How does a small protein grip a surface that is partly oily and partly polar? The site considered here, on a DUF4912 domain-containing protein from Dethiobacter alkaliphilus, combines hydrophobic side chains on a helix and a strand with serines, charged groups and exposed backbone. A binder has to cover the first kind of surface without stranding the hydrogen-bonding groups of the second. Every structure and outcome below is a computational prediction, with no experimental measurement behind it.

The target sequence: MTACQHIRENAMHLMVQTPYTLFAYWDVTPEYLELAKSSLPGEHFGLQIRLVRETAEGAEIADTLSIPSQEIKGRTYFSRQNPYNAYYAELGLSYQGGFFTLLRSAPVITPPAGKATKHLMPKSTTESHRKDTSGSQLVPDSLPFAYSPAENKGSRGD

The starting design, a 64-residue minibinder: MKYSKKELKEISRELQKNGMSPFGAAIILFAVSGVEFKGEFSEENLSEKERRQIPKYIKKLRNQ

A model of the two together, with the target as the first chain:
Amino acid sequence: MTACQHIRENAMHLMVQTPYTLFAYWDVTPEYLELAKSSLPGEHFGLQIRLVRETAEGAEIADTLSIPSQEIKGRTYFSRQNPYNAYYAELGLSYQGGFFTLLRSAPVITPPAGKATKHLMPKSTTESHRKDTSGSQLVPDSLPFAYSPAENKGSRGD
Amino acid sequence: MKYSKKELKEISRELQKNGMSPFGAAIILFAVSGVEFKGEFSEENLSEKERRQIPKYIKKLRNQ
């Protein structure tokens, strides 16, 4: 990457952790955020992430997360989501009268549910200890993760 | 950047007093600031009047 000042990129990324859990990462520059705030009425803005589920009838909000206004770079998890569903994440400003989307991730597809995967490992203590940082399952080697679909690379926009 | 934070807020306030929606103001401010907008805006959130006026405001503000 040329121009090392591009290390901070205005980008939102969404990744599949398990069929039921997504991981989001965002990085927005202060310049971008201030410009967006200048475009909106009022002085008080909430910074929020919305997880959006795409359905045949359209998009629906699967979850929202309010984040501190100074946390312009960060990561989070979205648990209890549906397997084999399409999702994207949005970072935006909440203000009186609406939500203003600042960044949107590429879409991802959660893999199908693993039928007996949870009984294959002792998870309770490890899963609760790791939930704050990552909620990975250890068992399915064949889950199709949309985040790195080597066999589907051409269909994503090659 | 051509405009300071204070100037941008004042420009946006004047645009909205003149009937520009927050989406219309954002389009104008990002365009005059040269910052690529990477969020979602919907053309259906803009009135016909706004769609006609946005290019004029961008041109005016770039020429100041």
């Amino acid at each position: 990457m040329t121009a090392c000042q591009h290390i901070r990129e205005n980008a939102m990324h969404l990744m599949v952790q398990t069929p039921y859990t997504l991981f989001a990462y965002w990085d927005v520059t202060p310049e971008y955020l201030e410009l967006a705030k200048s475009s909106l009425p009022g002085e008080h803005f909430g910074l929020q992430i919305r997880l959006v589920r795409e359905t045949a009838e359209g998009a629906e909000i699967a979850d929202t997360l309010s984040i501190p206004s100074q946390e312009i770079k960060g990561r989070t998890y979205f648990s209890r989501q549906n397997p084999y569903n399409a999702y994207y994440a949005e970072l935006g400003l909440s203000y009186q009268g609406g939500f203003f989307t600042l960044l949107r991730s590429a879409p991802v597809i959660t893999p199908p549910a693993g039928k007996a995967t949870k009984h294959l490992m002792p998870k309770s203590t490890t899963e609760s200890h790791r939930k704050d940082t990552s909620g990975s399952q250890l068992v399915p080697d064949s889950l199709p993760f949309a985040y790195s679909p080597a066999e589907n690379k051409g269909s994503r926009g090659d | 950047m051509k405009y300071s934070k204070k100037e941008l807020k004042e420009i946006s306030r004047e645009l909205q007093k003149n009937g520009m929606s927050p989406f219309g103001a954002a389009i104008i401010l990002f365009a005059v600031s040269g910052v690529e907008f990477k969020g979602e805006f919907s053309e259906e959130n803009l009135s016909e009047k706004e769609r006609r006026q946005i290019p004029k405001y961008i041109k005016k503000l770039r020429n100041q």

The binder's first helix lies along target Leu35, Ser38 and Ser39. Its second helix covers the same target helix and reaches Phe100, and the loop that follows runs beside the target strand carrying Leu102 and Arg104. Each candidate is built on the best design so far, the baseline, and compared with it. Replacements always refer to the binder.

We begin with p.Phe30Leu/p.Phe37Asn. Phe30, in the second helix, rests against target Tyr32, Leu35 and Ala36, while Phe37, in the loop, touches target Phe100. Following these replacements, the binder is predicted to bind more weakly. It cannot be placed on the target with confidence. Losing two rings probably removes hydrophobic contact, though their separate effects are unknown. The starting design remains the baseline.

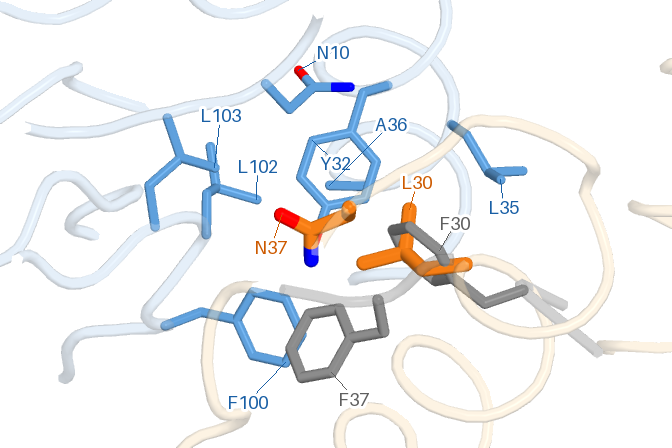
The p.Phe30Leu/p.Phe37Asn sites near target Tyr32, Leu35, Ala36 and Phe100, with old side chains gray, new ones orange and target residues blue. The close-ups each come from a single predicted structure, whose polar contacts are dashed; the text counts only contacts that most of the models share.

Next comes p.Arg13Tyr/p.Phe30Gln. Arg13, in the first helix, has no lasting contact with the target, whereas Phe30 spans three residues of the target helix. In this variant, the modelled bond with the target is far weaker than in the baseline. No reliable binding arrangement emerges. A polar amide seems a poor substitute for a ring on this patch, but Tyr13 may share the blame.

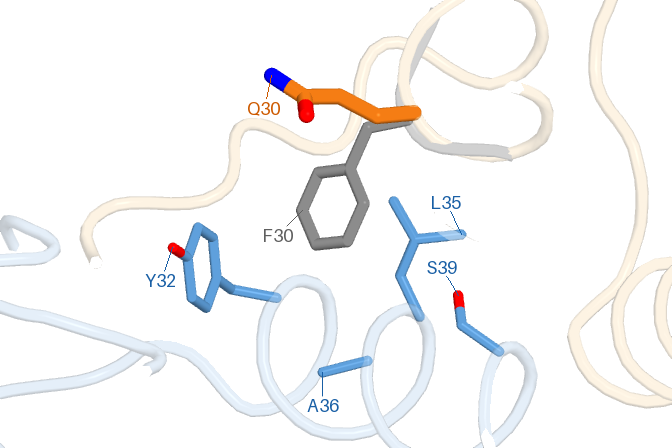
The p.Phe30Gln replacement, overlaid on the earlier pose, beside target Tyr32, Leu35, Ala36 and Ser39.

The replacement p.Glu40His changes a loop glutamate that touches target Thr101 and forms a salt bridge with target Arg104. This binder is predicted to outperform the baseline. His40 keeps both neighbours and trades the salt bridge for a hydrogen bond to Arg104. The contacts alone do not explain the gain, although exposed salt bridges often contribute little because water competes for both charges. The His40 design becomes the baseline.

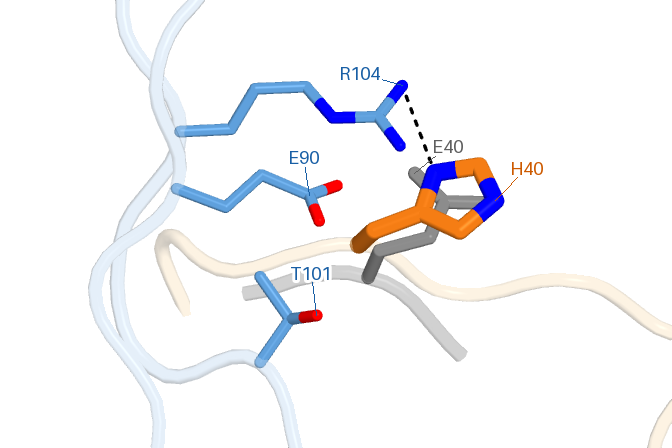
The p.Glu40His replacement with target Glu90, Thr101 and Arg104.

In the same loop, p.Lys38Pro/p.Gly39Lys alters two adjacent residues. Lys38 touches target Asn10 and hydrogen-bonds to its backbone, while its own backbone bonds to target Tyr32. Gly39 makes a backbone-to-backbone hydrogen bond with target Leu102. With both replaced, the binder is expected to bind more weakly. Pro38 only leans on Tyr32, Lys39 finds no regular partner, and binder Ser12 loses its bond to the backbone of target Ser38. Proline lacks an amide hydrogen and lysine cannot adopt all of glycine's conformations, so either could upset the loop's backbone pairing.

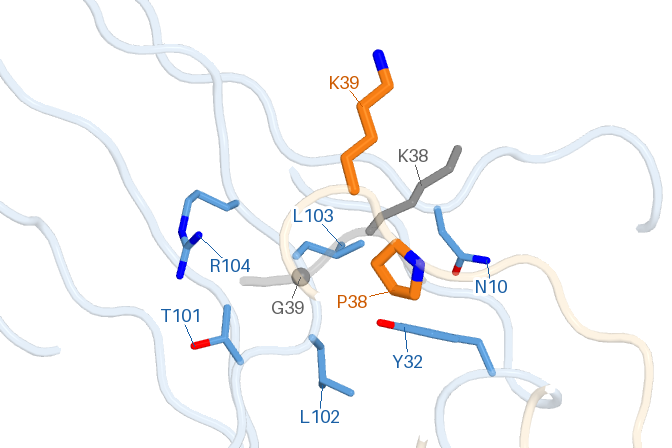
The p.Lys38Pro/p.Gly39Lys replacements near target Asn10, Tyr32, Leu102 and Arg104.

Back in the second helix, p.Leu29Arg replaces a leucine that sits against target Ser39. The computed bond with the target is weaker than in the baseline. Arg29 reaches target Leu35 and Ser38 and hydrogen-bonds to the latter. However, binder Lys9 loses its contact with Ser38 and its bond to the backbone of target Gly42, and binder Ser12 loses its bond to the Ser38 backbone. The long arginine appears to gain its hydrogen bond at the first helix's expense.

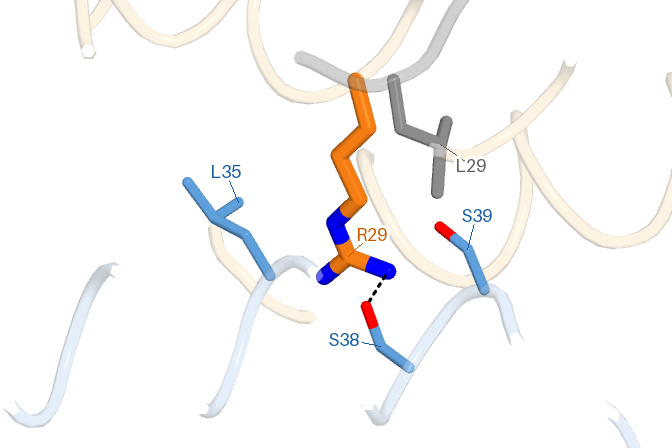
The p.Leu29Arg replacement beside target Leu35, Ser38 and Ser39.

The candidate p.Tyr3Asn/p.Ser4Val changes two residues near the binder's N-terminus, neither in regular contact with the target. It is predicted to underperform the baseline. The new residues do not engage the target either, so the contacts offer no explanation. An effect on how the first helix begins is possible.

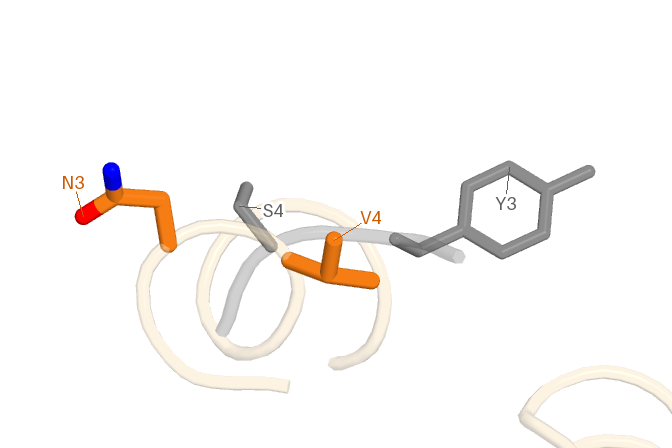
The p.Tyr3Asn/p.Ser4Val sites, with the old binder overlaid on the new pose and no target residue near enough to draw.

Another candidate, p.Lys2Phe/p.Lys38Trp, replaces an N-terminal lysine with no consistent target partner and the loop lysine that bonds to target Asn10 and Tyr32. Following these replacements, predicted binding is weaker. Phe2 remains unengaged. Trp38 touches both target residues and keeps the backbone bond to Tyr32, but the hydrogen bond to Asn10 disappears. Elsewhere, binder Phe30 gains contact with target Phe100 and binder His40 loses target Thr101. Added bulk may not repay the lost polar contact, though the two replacements cannot be separated.

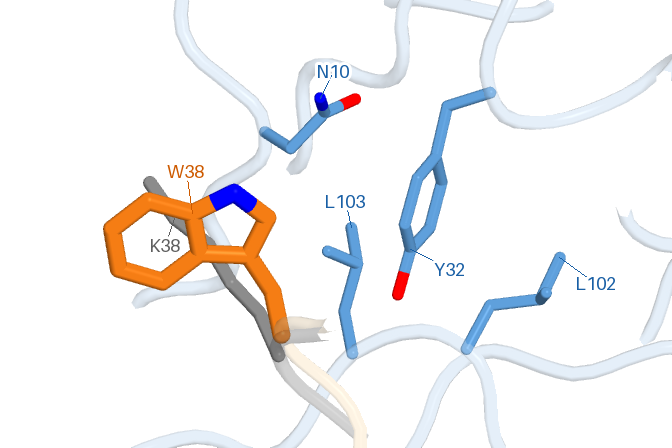
The p.Lys38Trp replacement near target Asn10, Tyr32, Leu102 and Leu103.

With p.Lys2Val/p.Phe30Asn, the same unengaged lysine changes along with the ring that covers target Tyr32, Leu35 and Ala36. The modelled bond with the target is much weaker than in the baseline. The binder's position becomes uncertain. Short, polar asparagine probably leaves the hydrophobic patch poorly covered, although a contribution from Val2 cannot be excluded.

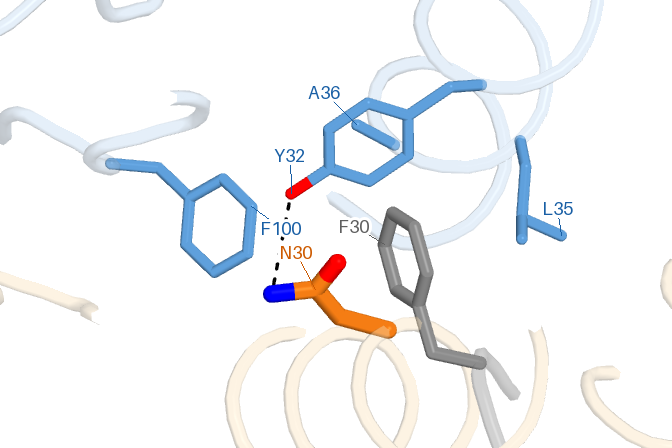
The p.Phe30Asn replacement with target Tyr32, Leu35, Ala36 and Phe100.

About one helical turn beyond position 30, p.Ser33Tyr replaces a serine that touches target Leu35. This binder is predicted to fall far short of the baseline. There is no dependable model of the complex. Tyrosine can pair well with leucine, but where a serine already reaches the target, there may be no room for a ring.

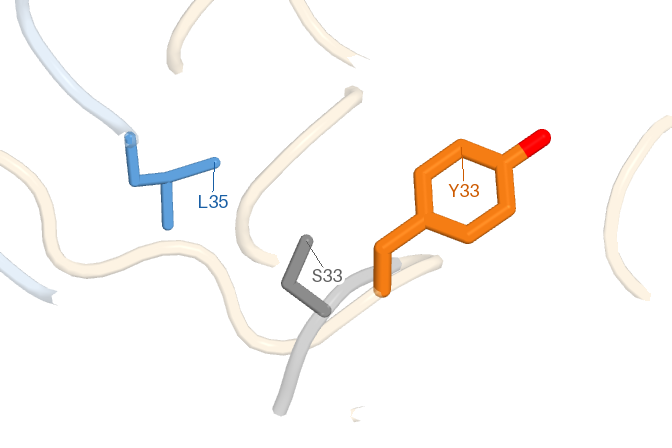
The p.Ser33Tyr replacement, overlaid on the earlier pose, next to target Leu35.

The candidate p.Phe30Lys changes only the phenylalanine facing target Tyr32, Leu35 and Ala36. Following this replacement, the binder is expected to bind far more weakly. It finds no convincing placement, and this time position 30 alone is responsible. Lysine likely fails to reproduce the ring's broad face while bringing a charge into largely nonpolar surroundings.

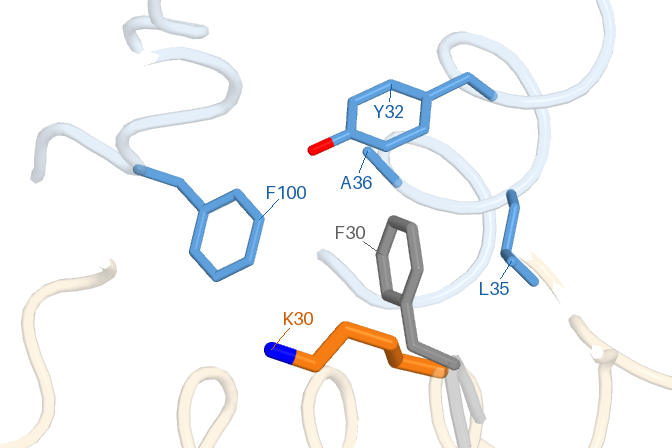
The p.Phe30Lys replacement, overlaid on the earlier pose, among target Tyr32, Leu35, Ala36 and Phe100.

In p.Phe30Ile/p.Lys38Phe, the ring against the target helix becomes a branched aliphatic group, and the lysine bonded to target Asn10 and Tyr32 becomes aromatic. The computed bond with the target is far weaker than in the baseline. The geometry of the complex is unresolved. Isoleucine offers less surface than the ring, and a phenylalanine side chain cannot hydrogen-bond to Asn10, so both changes could contribute.

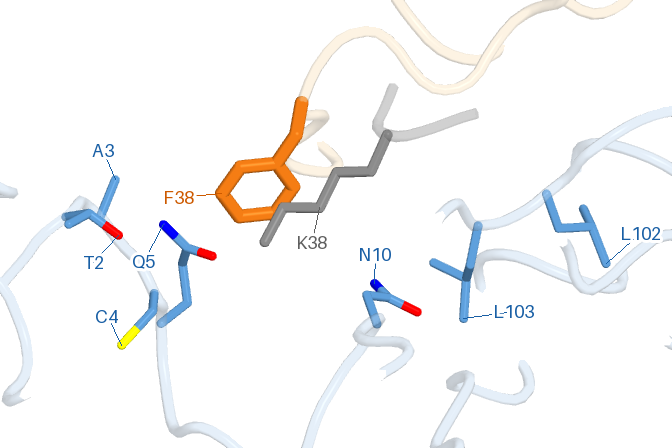
The p.Lys38Phe replacement near target Cys4, Gln5, Asn10 and Leu102.

The single replacement p.Phe30Val puts a small hydrophobic residue where the ring meets target Tyr32, Leu35 and Ala36. This binder is predicted to underperform the baseline by a wide margin. No trustworthy pose is found. Because valine adds neither charge nor polarity, hydrophobicity alone appears insufficient here. The position probably needs phenylalanine's reach and shape.

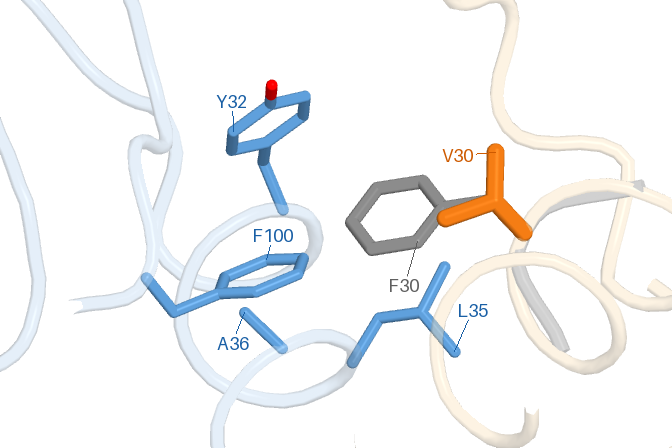
The p.Phe30Val replacement, overlaid on the earlier pose, with target Tyr32, Leu35, Ala36 and Phe100.

In the loop, p.Phe37Ile replaces the ring that lies against target Phe100. Following this change, predicted binding is much weaker. The binder no longer settles into a well-defined position. Isoleucine is oily but branched, and probably cannot match the fit between two aromatic rings. That reading also suits the earlier candidate carrying Asn37.

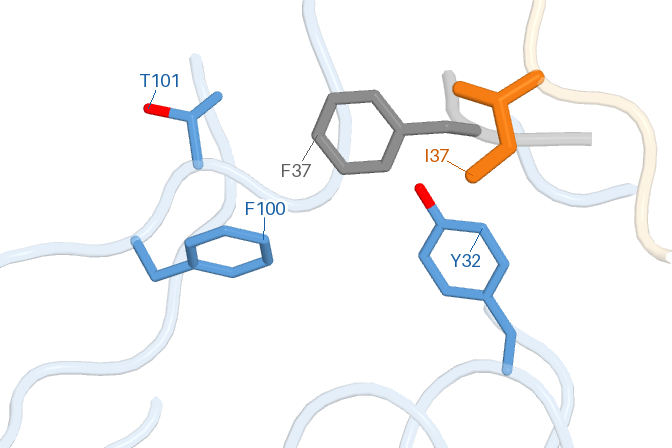
The p.Phe37Ile replacement, overlaid on the earlier pose, near target Tyr32, Phe100 and Thr101.

The pair p.Phe30Leu/p.Gly39Glu changes the ring on the target helix and the glycine whose backbone bonds to target Leu102. In this variant, the modelled bond with the target is far weaker than in the baseline. Its docking is too uncertain to assign contacts. Leucine may underfill the ring's space and glutamate may strain the loop, but neither is tested alone.

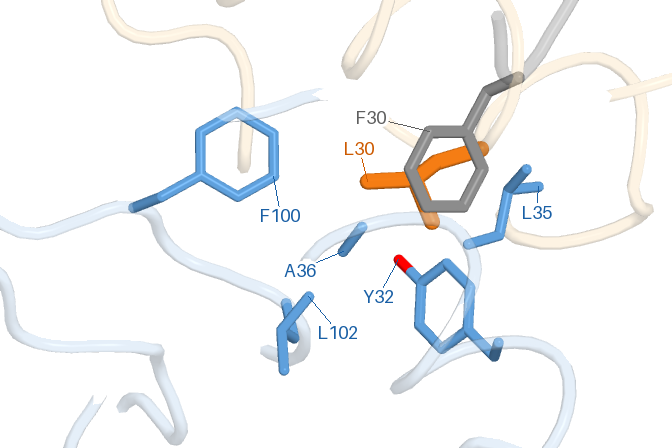
The p.Phe30Leu replacement beside target Tyr32, Leu35, Ala36 and Phe100.

The candidate p.Phe23Tyr/p.Phe41Tyr adds a hydroxyl to each of two rings. Phe23, in the second helix, touches target Phe100, while Phe41, in the loop, has no persistent target contact. This binder is predicted to outperform the baseline by a wide margin. Both tyrosines now meet Phe100. Binder Pro22 gains contact with target Leu40, the backbone of binder Ala26 bonds to target Ser39, and binder Ser12 switches from that serine's backbone to its side chain. Binder Leu29 loses Ser39, and binder Lys9 loses its bond to target Gly42. Fuller aromatic coverage of Phe100 and a shift in seating plausibly explain the gain, which cannot be assigned to either tyrosine. Both join His40 in the new baseline.

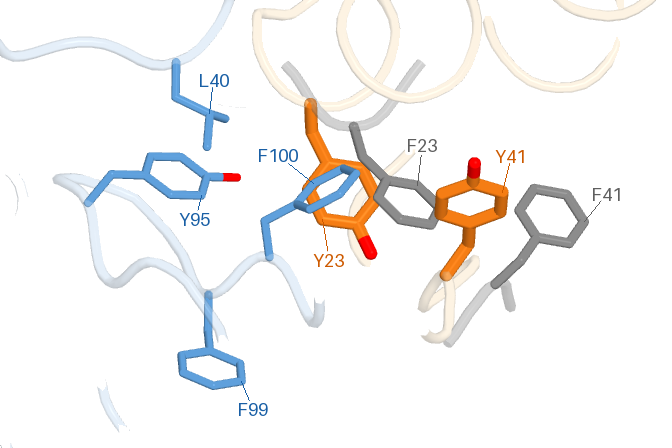
The p.Phe23Tyr/p.Phe41Tyr replacements near target Leu40, Tyr95, Phe99 and Phe100.

On that background comes p.Pro22Ser/p.Phe37Tyr. Pro22, early in the second helix, touches target Leu40 and Pro41, and Phe37 adjoins target Phe100. Following these replacements, the binder is predicted to bind more strongly. Ser22 keeps Pro41, gives up Leu40, and touches and hydrogen-bonds to target Tyr95. Tyr37 stays against Phe100 and adds a hydrogen bond to the backbone of target Thr101. In the binder's first helix, Lys5 moves from target Glu34 to Ser38 and a salt bridge with Glu43, Leu8 moves from target Leu35 to Ser38, and Ser12 loses its bond to target Ser39. Adding polar links while retaining the ring is a likely benefit, though the credit cannot be divided. Both replacements are kept.

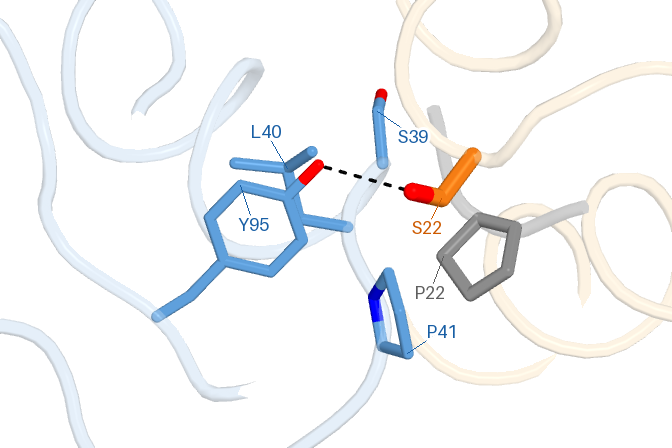
The p.Pro22Ser replacement with target Ser39, Leu40, Pro41 and Tyr95.

The best design overall is therefore p.Pro22Ser/p.Phe23Tyr/p.Phe37Tyr/p.Glu40His/p.Phe41Tyr. Its interface is modelled with confidence, and its predicted binding is far better than the starting design's.

The final sequence: MKYSKKELKEISRELQKNGMSSYGAAIILFAVSGVEYKGHYSEENLSEKERRQIPKYIKKLRNQ

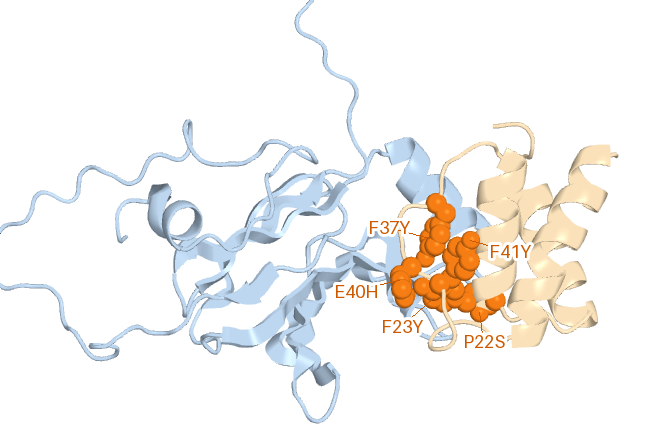
The whole final complex, with the target pale blue, the binder pale orange and side chains that differ from the start shown as orange spheres.

For this target, the predictions favor an aromatic centre edged with hydrogen bonds. Binder Phe30 covers target Tyr32, Leu35 and Ala36, and also reaches Phe100 in the final model. Every candidate that replaces it fares worse, although no other aromatic residue is tried there. Target Phe100 appears to want rings at binder positions 23 and 37, where the final tyrosines also bond to the Thr101 backbone. Tyr41 arrives with the largest predicted gain, but its contact with Phe100 is not evident in the final model.

Around that centre, the predictions favor a small hydroxyl at binder position 22 for target Tyr95, though it is tested only alongside Tyr37, and histidine over glutamate at 40 for target Arg104. They also favor keeping binder Lys38 and Gly39, whose backbones pair with the target strand in the final model, and leaving room for binder Lys5 and Lys9 around target Ser38. The changes to avoid are nonaromatic residues at 30 or 37, a bulky ring at 33, arginine in place of Leu29, and replacements that cost the loop its backbone hydrogen bonds.